# An antibody Fv against a bacterial KTSC domain

An arginine on one helix of the target, a bacterial KTSC domain-containing protein, reaches between the two chains of the starting antibody. Every structure and change in binding described here is a computer prediction rather than an observation.

Target sequence: MEKYLNKSGNSGVEAYDIGLDYIKVKFKTSSLIYVYTYKIPGVREVNLMKGLAQQGLGLSTYISQHIKTNFERTE

Starting Fv, the first lead: VH: QVQLVQSGAEVKKPGASVKVSCKASGYTFTYNDMHWVRQAPGQGLEWMGEIKPENGKTNYNEKFNTRVTMTRDTSTSTVYMELSSLRSEDTAVYYCVLDIVDENGYLEDYWGQGTTVTVSS VL: DIQLTQSPSFLSASVGDRVTITCSASTSVPFAEWYQQKPGKAPKLLIYTGSKLASGVPSRFSGSGSGTEFTLTISSLQPEDFATYYCHQSQYYPYTFGQGTKLEIK

Predicted complex (target, then binder):
Amino acid sequence: MEKYLNKSGNSGVEAYDIGLDYIKVKFKTSSLIYVYTYKIPGVREVNLMKGLAQQGLGLSTYISQHIKTNFERTE
Amino acid sequence: QVQLVQSGAEVKKPGASVKVSCKASGYTFTYNDMHWVRQAPGQGLEWMGEIKPENGKTNYNEKFNTRVTMTRDTSTSTVYMELSSLRSEDTAVYYCVLDIVDENGYLEDYWGQGTTVTVSS
Amino acid sequence: DIQLTQSPSFLSASVGDRVTITCSASTSVPFAEWYQQKPGKAPKLLIYTGSKLASGVPSRFSGSGSGTEFTLTISSLQPEDFATYYCHQSQYYPYTFGQGTKLEIK
Repeated sequence: MEKYLNKSGNSGVEAYDIGLDYIKVKFKTSSLIYVYTYKIPGVREVNLMKGLAQQGLGLSTYISQHIKTNFERTE
Repeated sequence: QVQLVQSGAEVKKPGASVKVSCKASGYTFTYNDMHWVRQAPGQGLEWMGEIKPENGKTNYNEKFNTRVTMTRDTSTSTVYMELSSLRSEDTAVYYCVLDIVDENGYLEDYWGQGTTVTVSS
Repeated sequence: DIQLTQSPSFLSASVGDRVTITCSASTSVPFAEWYQQKPGKAPKLLIYTGSKLASGVPSRFSGSGSGTEFTLTISSLQPEDFATYYCHQSQYYPYTFGQGTKLEIK
């Protein structure tokens, strides 16, 4: 997984992994890896999350405000 | 101040190709996917495809897959859409479109001014 | 491809009216988006992720629905709301739009 840059300094996101049709997110307070896919929550949402992850800013806020629990699975 | 500025209107004959440019400014070009949407006169909106500026990967609407090519030039922050084997039904306004998540987590879209492509015999 | 069908295709209403436009998808989608297009202008995003207002969109606009049935509601129609409205899905390739609803002010 790649380290999240955390430009705000207070994001709960630790790391992420970008694939062809998914993004995996590791949060600082959880042992689980959350898997967001083109199936759930969908293409637009996952592609926006990939951009935010690469920017290092806004990913946690976007998830908490809009995606919420819409992930396909945890690992 | 995000801006998308497209190339000018084009008149083409059937069978020709057209290449429309979209120059982006006011954000970091590689973080957000660029989409192309067209609108025939008096008609609705049609998604043509998208390009990821980071790596140049594309996803095309299968309706256009053999005729459309999208490319980008990261040094000029410009995306290109080329449509080949033009037909009269390709007469439309072509838009480049971008989604940005703002500092508060809200989505905002930006559209180019549109490029009119007219295909006539 | 997921086909989106809007109802009605054409609507005439007065300032202050409550307006509802519906969108039916040929198969289930997680969310719908809504766009507004004024004559001679590019479309503008109103609603995304089913119910979230895009930046700068007035609170009289709201989106709801799930599965295959989605609605856009304007709670009190204003003169500037004269436009064509499109539902959209961008969760499954290819992205698709509804055929549009033209809203005219009486």

Numbering runs sequentially along each chain. Antibody residues are marked heavy or light, and all others belong to the target. The arginine, Arg44, forms salt bridges with heavy Asp99 and light Glu33, and hydrogen bonds with light Tyr35 and Ser90.

## The loops around the Arg44 helix

What do light F31L and Y93P do together?

Result: Predicted binding is greatly reduced, and no reliable pose emerges. In the current lead, light Phe31 rests on Glu45 and light Tyr93 on Tyr38 and Val43. Losing both aromatic rings probably removes useful packing.

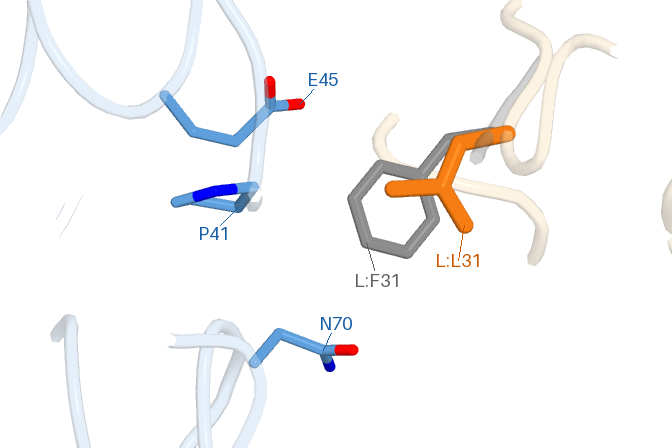
Light F31L overlaid near Pro41, Glu45 and Asn70, with the old side chain gray, the new one orange and target residues blue. Throughout, dashed lines are the polar contacts of just the one model drawn; only those that persist from model to model count as bonds in the text.

How does the Fv respond to heavy N32D with light T49D?

Result: Predicted affinity is far lower, with the pose uncertain. Heavy Asn32 only grazes Gln55, and light Thr49 grazes Glu45 and His66. A new negative charge near Glu45 may be repelled.

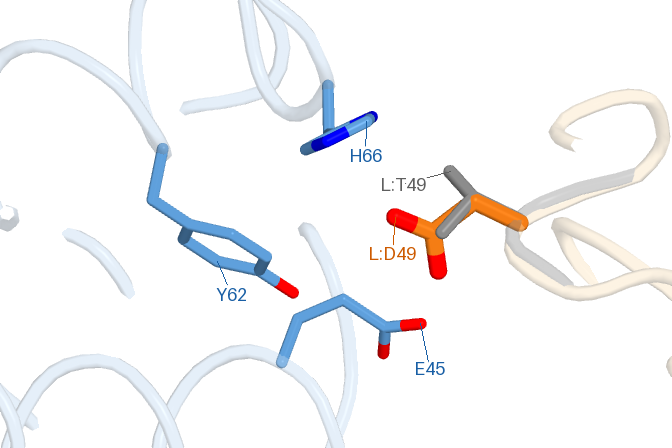
Light T49D overlaid near Glu45, Tyr62 and His66.

What follows from heavy K52Y and N104Q?

Result: The pair is predicted to destabilize the complex severely, leaving no dependable pose. Heavy Lys52 hydrogen-bonds to Asn47, a role a rigid ring may not fill. Heavy Asn104 only brushes Thr61 and Gln65.

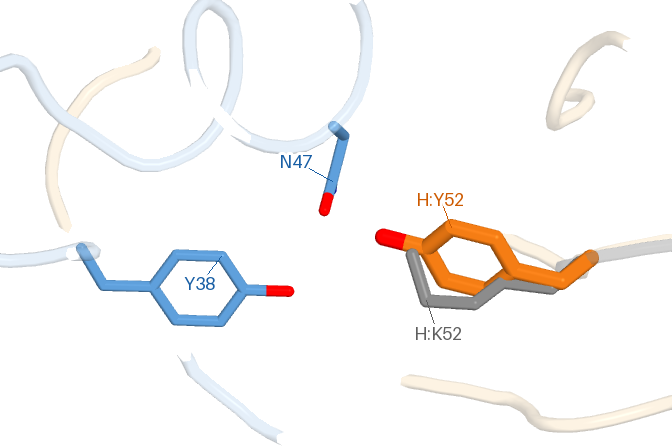
Heavy K52Y overlaid near Tyr38 and Asn47.

What about heavy E50Y with G105R?

Result: Predicted binding is sharply reduced, and the Fv cannot be placed reliably. Heavy Glu50 lies at the edge of Asn47, while heavy Gly105 makes a backbone hydrogen bond to His66. Either larger side chain could crowd the interface.

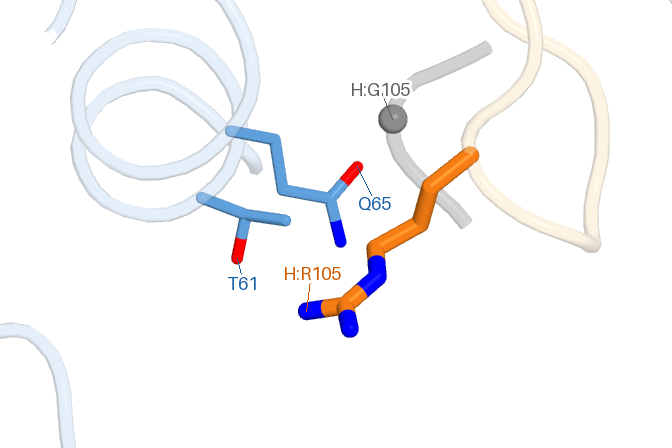
Heavy G105R overlaid near Thr61 and Gln65.

## The Leu48 patch and its borders

How do heavy L107N and light Y93F fare?

Result: Predicted affinity is lower, and the pose changes. Heavy Leu107 packs against Leu48, whereas its polar replacement hydrogen-bonds to Asn47. Light residue 93 leaves Tyr38 and Val43 for His66. The new contacts apparently fail to repay the old.

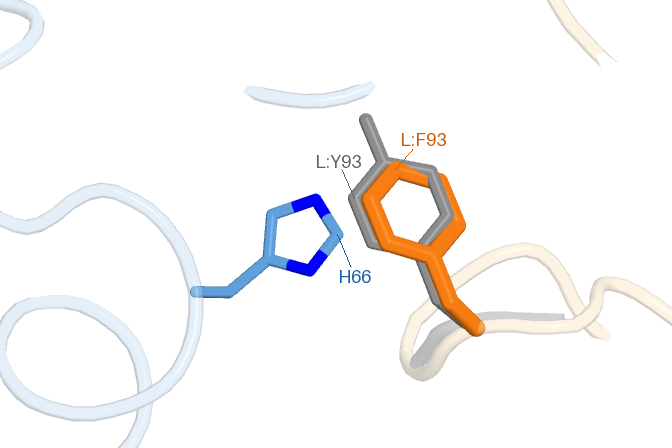
Light Y93F beside His66, with the two binders superimposed.

What happens with heavy V101W and light Y48S?

Result: Predicted binding is reduced, in a different pose. Heavy Val101 sits against Leu52 and Tyr62, but the bulkier tryptophan lies on Arg44 and Asn47. Light Tyr48, a framework residue, both packs and hydrogen-bonds with His66, while serine holds no lasting contact.

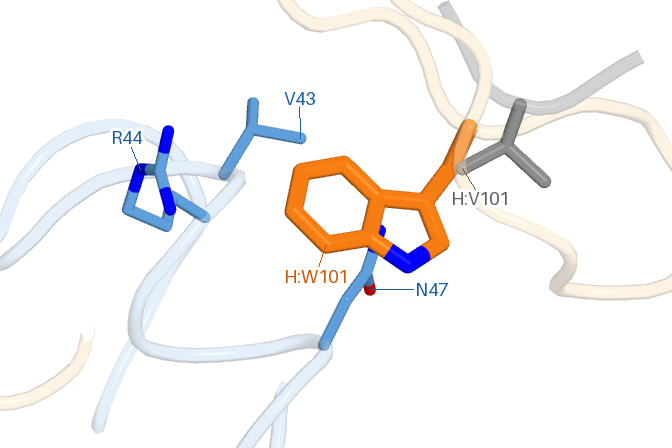
Heavy V101W beside Val43, Arg44 and Asn47, with the two binders superimposed.

What is the effect of heavy I100L with light P30L and F31Y?

Result: Predicted binding is essentially unchanged, so the current lead stays. The pose does change: light residue 30 moves from the fringe of Lys39 and Pro41 onto Leu48, Gly51 and Leu52, and light residue 31 from Glu45 onto Leu48. Heavy residue 100 makes no stable contact either way.

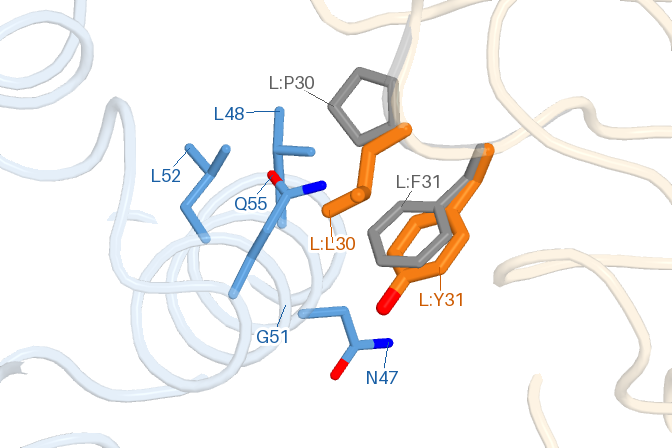
Light P30L and F31Y beside Leu48, Gly51 and Leu52, with the two binders superimposed.

Where do heavy Y31E, heavy G105L and light Y93W lead?

Result: They are predicted to destabilize the complex greatly, and no clear pose is found. The changes remove the heavy Tyr31 ring from Gln54 and Gln55, add bulk near His66 and enlarge the ring on Tyr38 and Val43. Their effects cannot be separated.

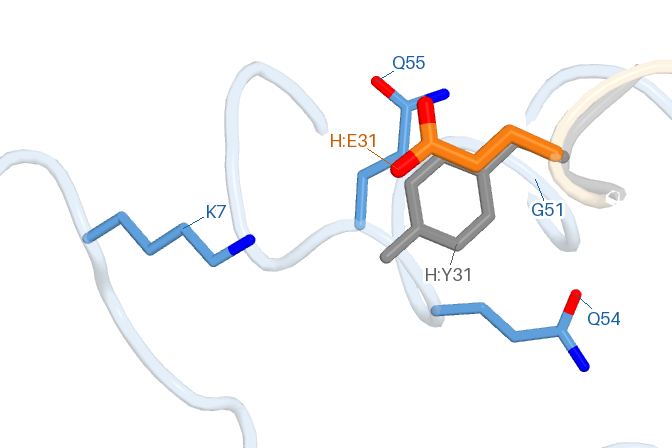
Heavy Y31E overlaid near Gly51, Gln54 and Gln55.

What do heavy N32F and D33P bring?

Result: Predicted binding is improved, and this variant becomes the current lead. Where heavy Asn32 merely grazed Gln55, phenylalanine covers Leu48 and Gly51, whose lack of a side chain leaves room for a ring. Heavy Pro33 packs on Asn47 in place of aspartate's hydrogen bond, and heavy Lys52 now bonds to Tyr38, though it nears the like-charged Lys50.

The heavy Asp99 salt bridge is lost, as are hydrogen bonds from light Tyr35 to Arg44 and light Gln91 to Glu45. Nonpolar burial plausibly outweighs these losses.

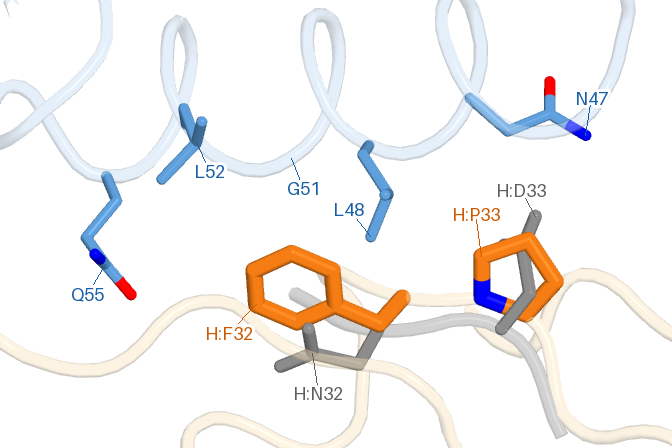
Heavy N32F and D33P beside Asn47, Leu48 and Gly51.

## The surfaces around Val43, Pro41 and His66

How does the current lead take light T49V and Y95K?

Result: Predicted affinity is much lower. Light residue 49 remains peripheral, but light Lys95 only skims Val43, where tyrosine packed. A charge probably suits that nonpolar spot poorly. The heavy Asp99 salt bridge and the light Gln91 bond to Glu45 return, while heavy Lys52 loses Tyr38.

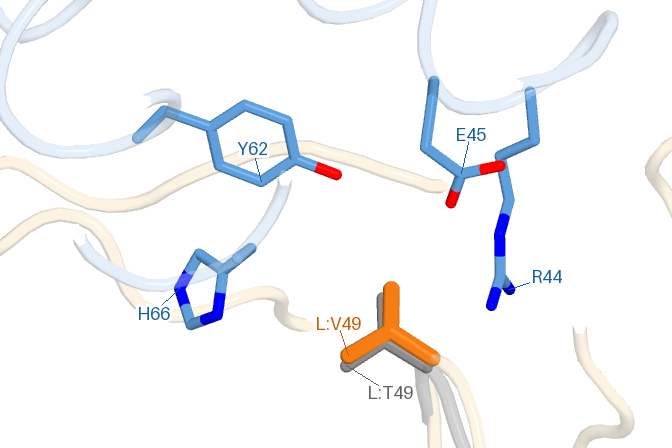
Light T49V beside Arg44, Glu45, Tyr62 and His66.

What comes of heavy F32Y with light Y48L?

Result: Predicted binding is heavily reduced, with no trustworthy pose. The added hydroxyl may fit badly against Leu48 and Gly51, and leucine cannot make the hydrogen bond light Tyr48 offers His66. Either could be responsible.

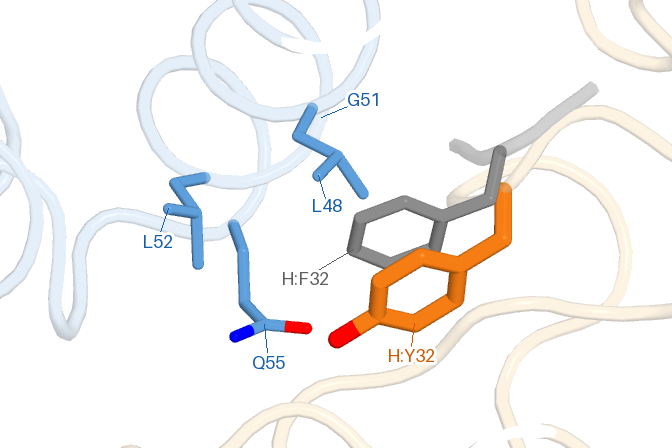
Heavy F32Y overlaid near Leu48, Gly51 and Leu52.

How do light P30I and T49D compare with the current lead?

Result: They are predicted to destabilize the complex, and the Fv repositions. Light residue 30 leaves the edge of Pro41 to pack on Leu48, Leu52 and Tyr62, while light Asp49 brushes Asn47 and Leu48. The shift probably disrupts the heavy chain's hold on that patch.

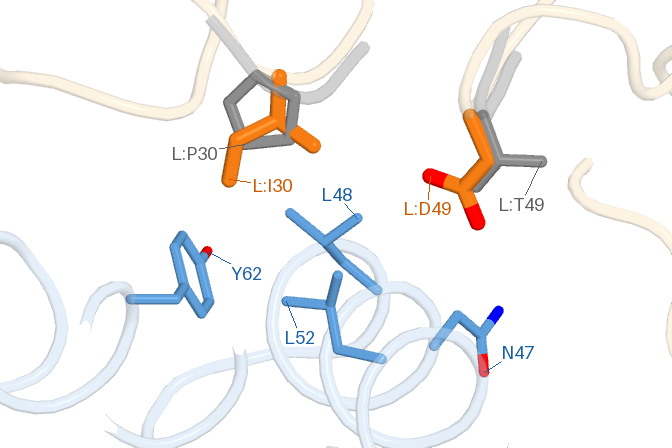
Light P30I and T49D beside Asn47, Leu48, Leu52 and Tyr62, with the two binders superimposed.

What do light Y93Q and Y95V do?

Result: Predicted affinity is far lower. Both tyrosines pack on Val43, and light Tyr93 also on Tyr38. Glutamine just brushes Val43 and valine loses steady contact, suggesting that this surface needs the rings' reach.

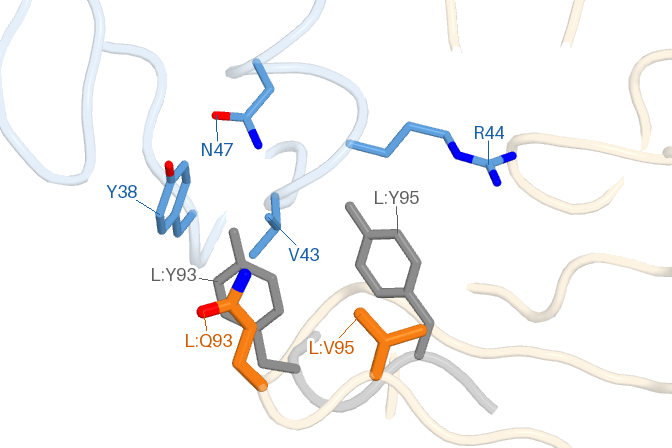
Light Y93Q and Y95V beside Tyr38, Val43 and Arg44.

What about heavy D99P with light F31Y and Y95F?

Result: The trio is predicted to stabilize the complex and becomes the current lead. Light Phe31 by now only grazes Pro41 and Asn70, whereas tyrosine packs on Glu45 and hydrogen-bonds to Asn70. Light Phe95 keeps a ring on Val43. Heavy residue 99 stays in faint contact with Arg44 and Leu48, so proline costs no salt bridge. The Asn70 bond may help, but it is not tested alone.

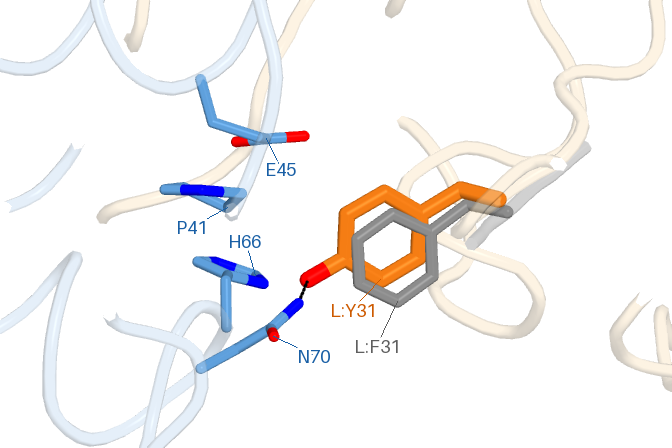
Light F31Y beside Pro41, Glu45 and Asn70.

How do heavy Y106D and light P30L fare?

Result: Predicted affinity is higher, making this the current lead. Light Leu30 packs on Pro41 and Asn70, where proline only grazed Pro41. Heavy Asp106 brushes Gln65 and His66, where tyrosine had no stable contact. Heavy Pro99 settles onto Arg44, and light Gln91 takes over the Lys39 backbone bond from light Tyr92. Light Lys52 loses a bond to Gln65 but escapes the like-charged Lys68.

The earlier variant containing light P30L and F31Y adopted another pose and gained nothing, so context seems to matter.

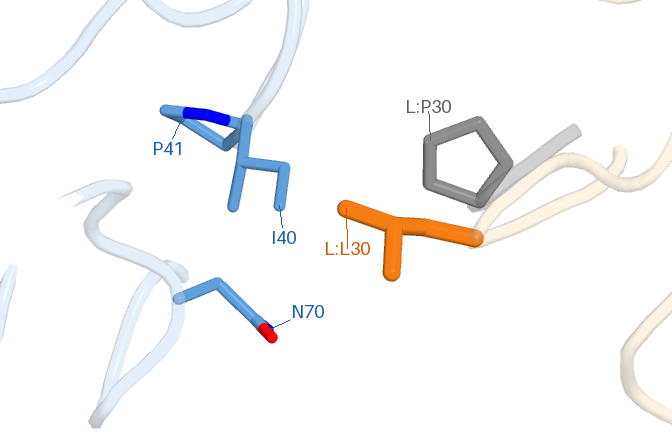
Light P30L beside Ile40, Pro41 and Asn70.

What happens with heavy G105V and light Y93Q?

Result: Predicted binding is greatly reduced. Heavy Val105 keeps the backbone bond to His66 and adds packing on Thr61 and Tyr62. Light Gln93, however, gives up Tyr38 and hardly reaches Val43, and heavy Lys52 also loses Tyr38. The missing ring is a likely cause, though valine may contribute.

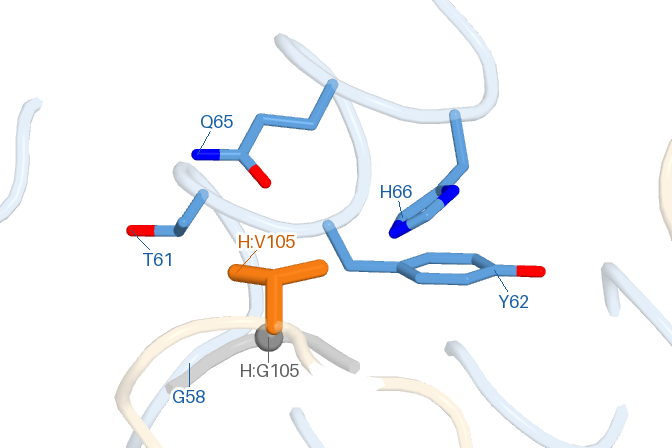
Heavy G105V beside Thr61, Tyr62 and His66.

## The whole interface

The best design carries heavy N32F, D33P, D99P and Y106D with light P30L, F31Y and Y95F. Its predicted affinity is far higher than that of the starting Fv, and its interface is modelled with confidence.

Final sequence: VH: QVQLVQSGAEVKKPGASVKVSCKASGYTFTYFPMHWVRQAPGQGLEWMGEIKPENGKTNYNEKFNTRVTMTRDTSTSTVYMELSSLRSEDTAVYYCVLPIVDENGDLEDYWGQGTTVTVSS VL: DIQLTQSPSFLSASVGDRVTITCSASTSVLYAEWYQQKPGKAPKLLIYTGSKLASGVPSRFSGSGSGTEFTLTISSLQPEDFATYYCHQSQYYPFTFGQGTKLEIK

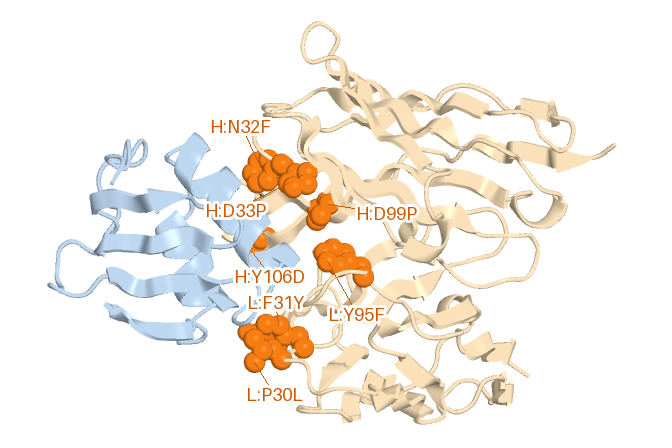
The final complex, with the target pale blue, the Fv pale orange and the changed side chains as orange spheres.

The predictions favor holding Arg44 with the acidic light Glu33 and the small, polar light Ser90, while a second salt bridge appears dispensable. They favor nonpolar cover of Leu48, Gly51, Leu52 and Tyr62 by heavy Phe32, Val101 and Leu107, and aromatic rings at light 93 and 95 over Tyr38 and Val43. At the rim, they favor leucine at light 30 on Pro41, a hydrogen-bonding tyrosine at light 31 for Asn70, and light Tyr48 and heavy Gly105 against His66.

They disfavor removing those rings, enlarging heavy Gly105 and placing charge at light 49 or 95. Every variant combines several changes, so these preferences for individual positions remain inferences.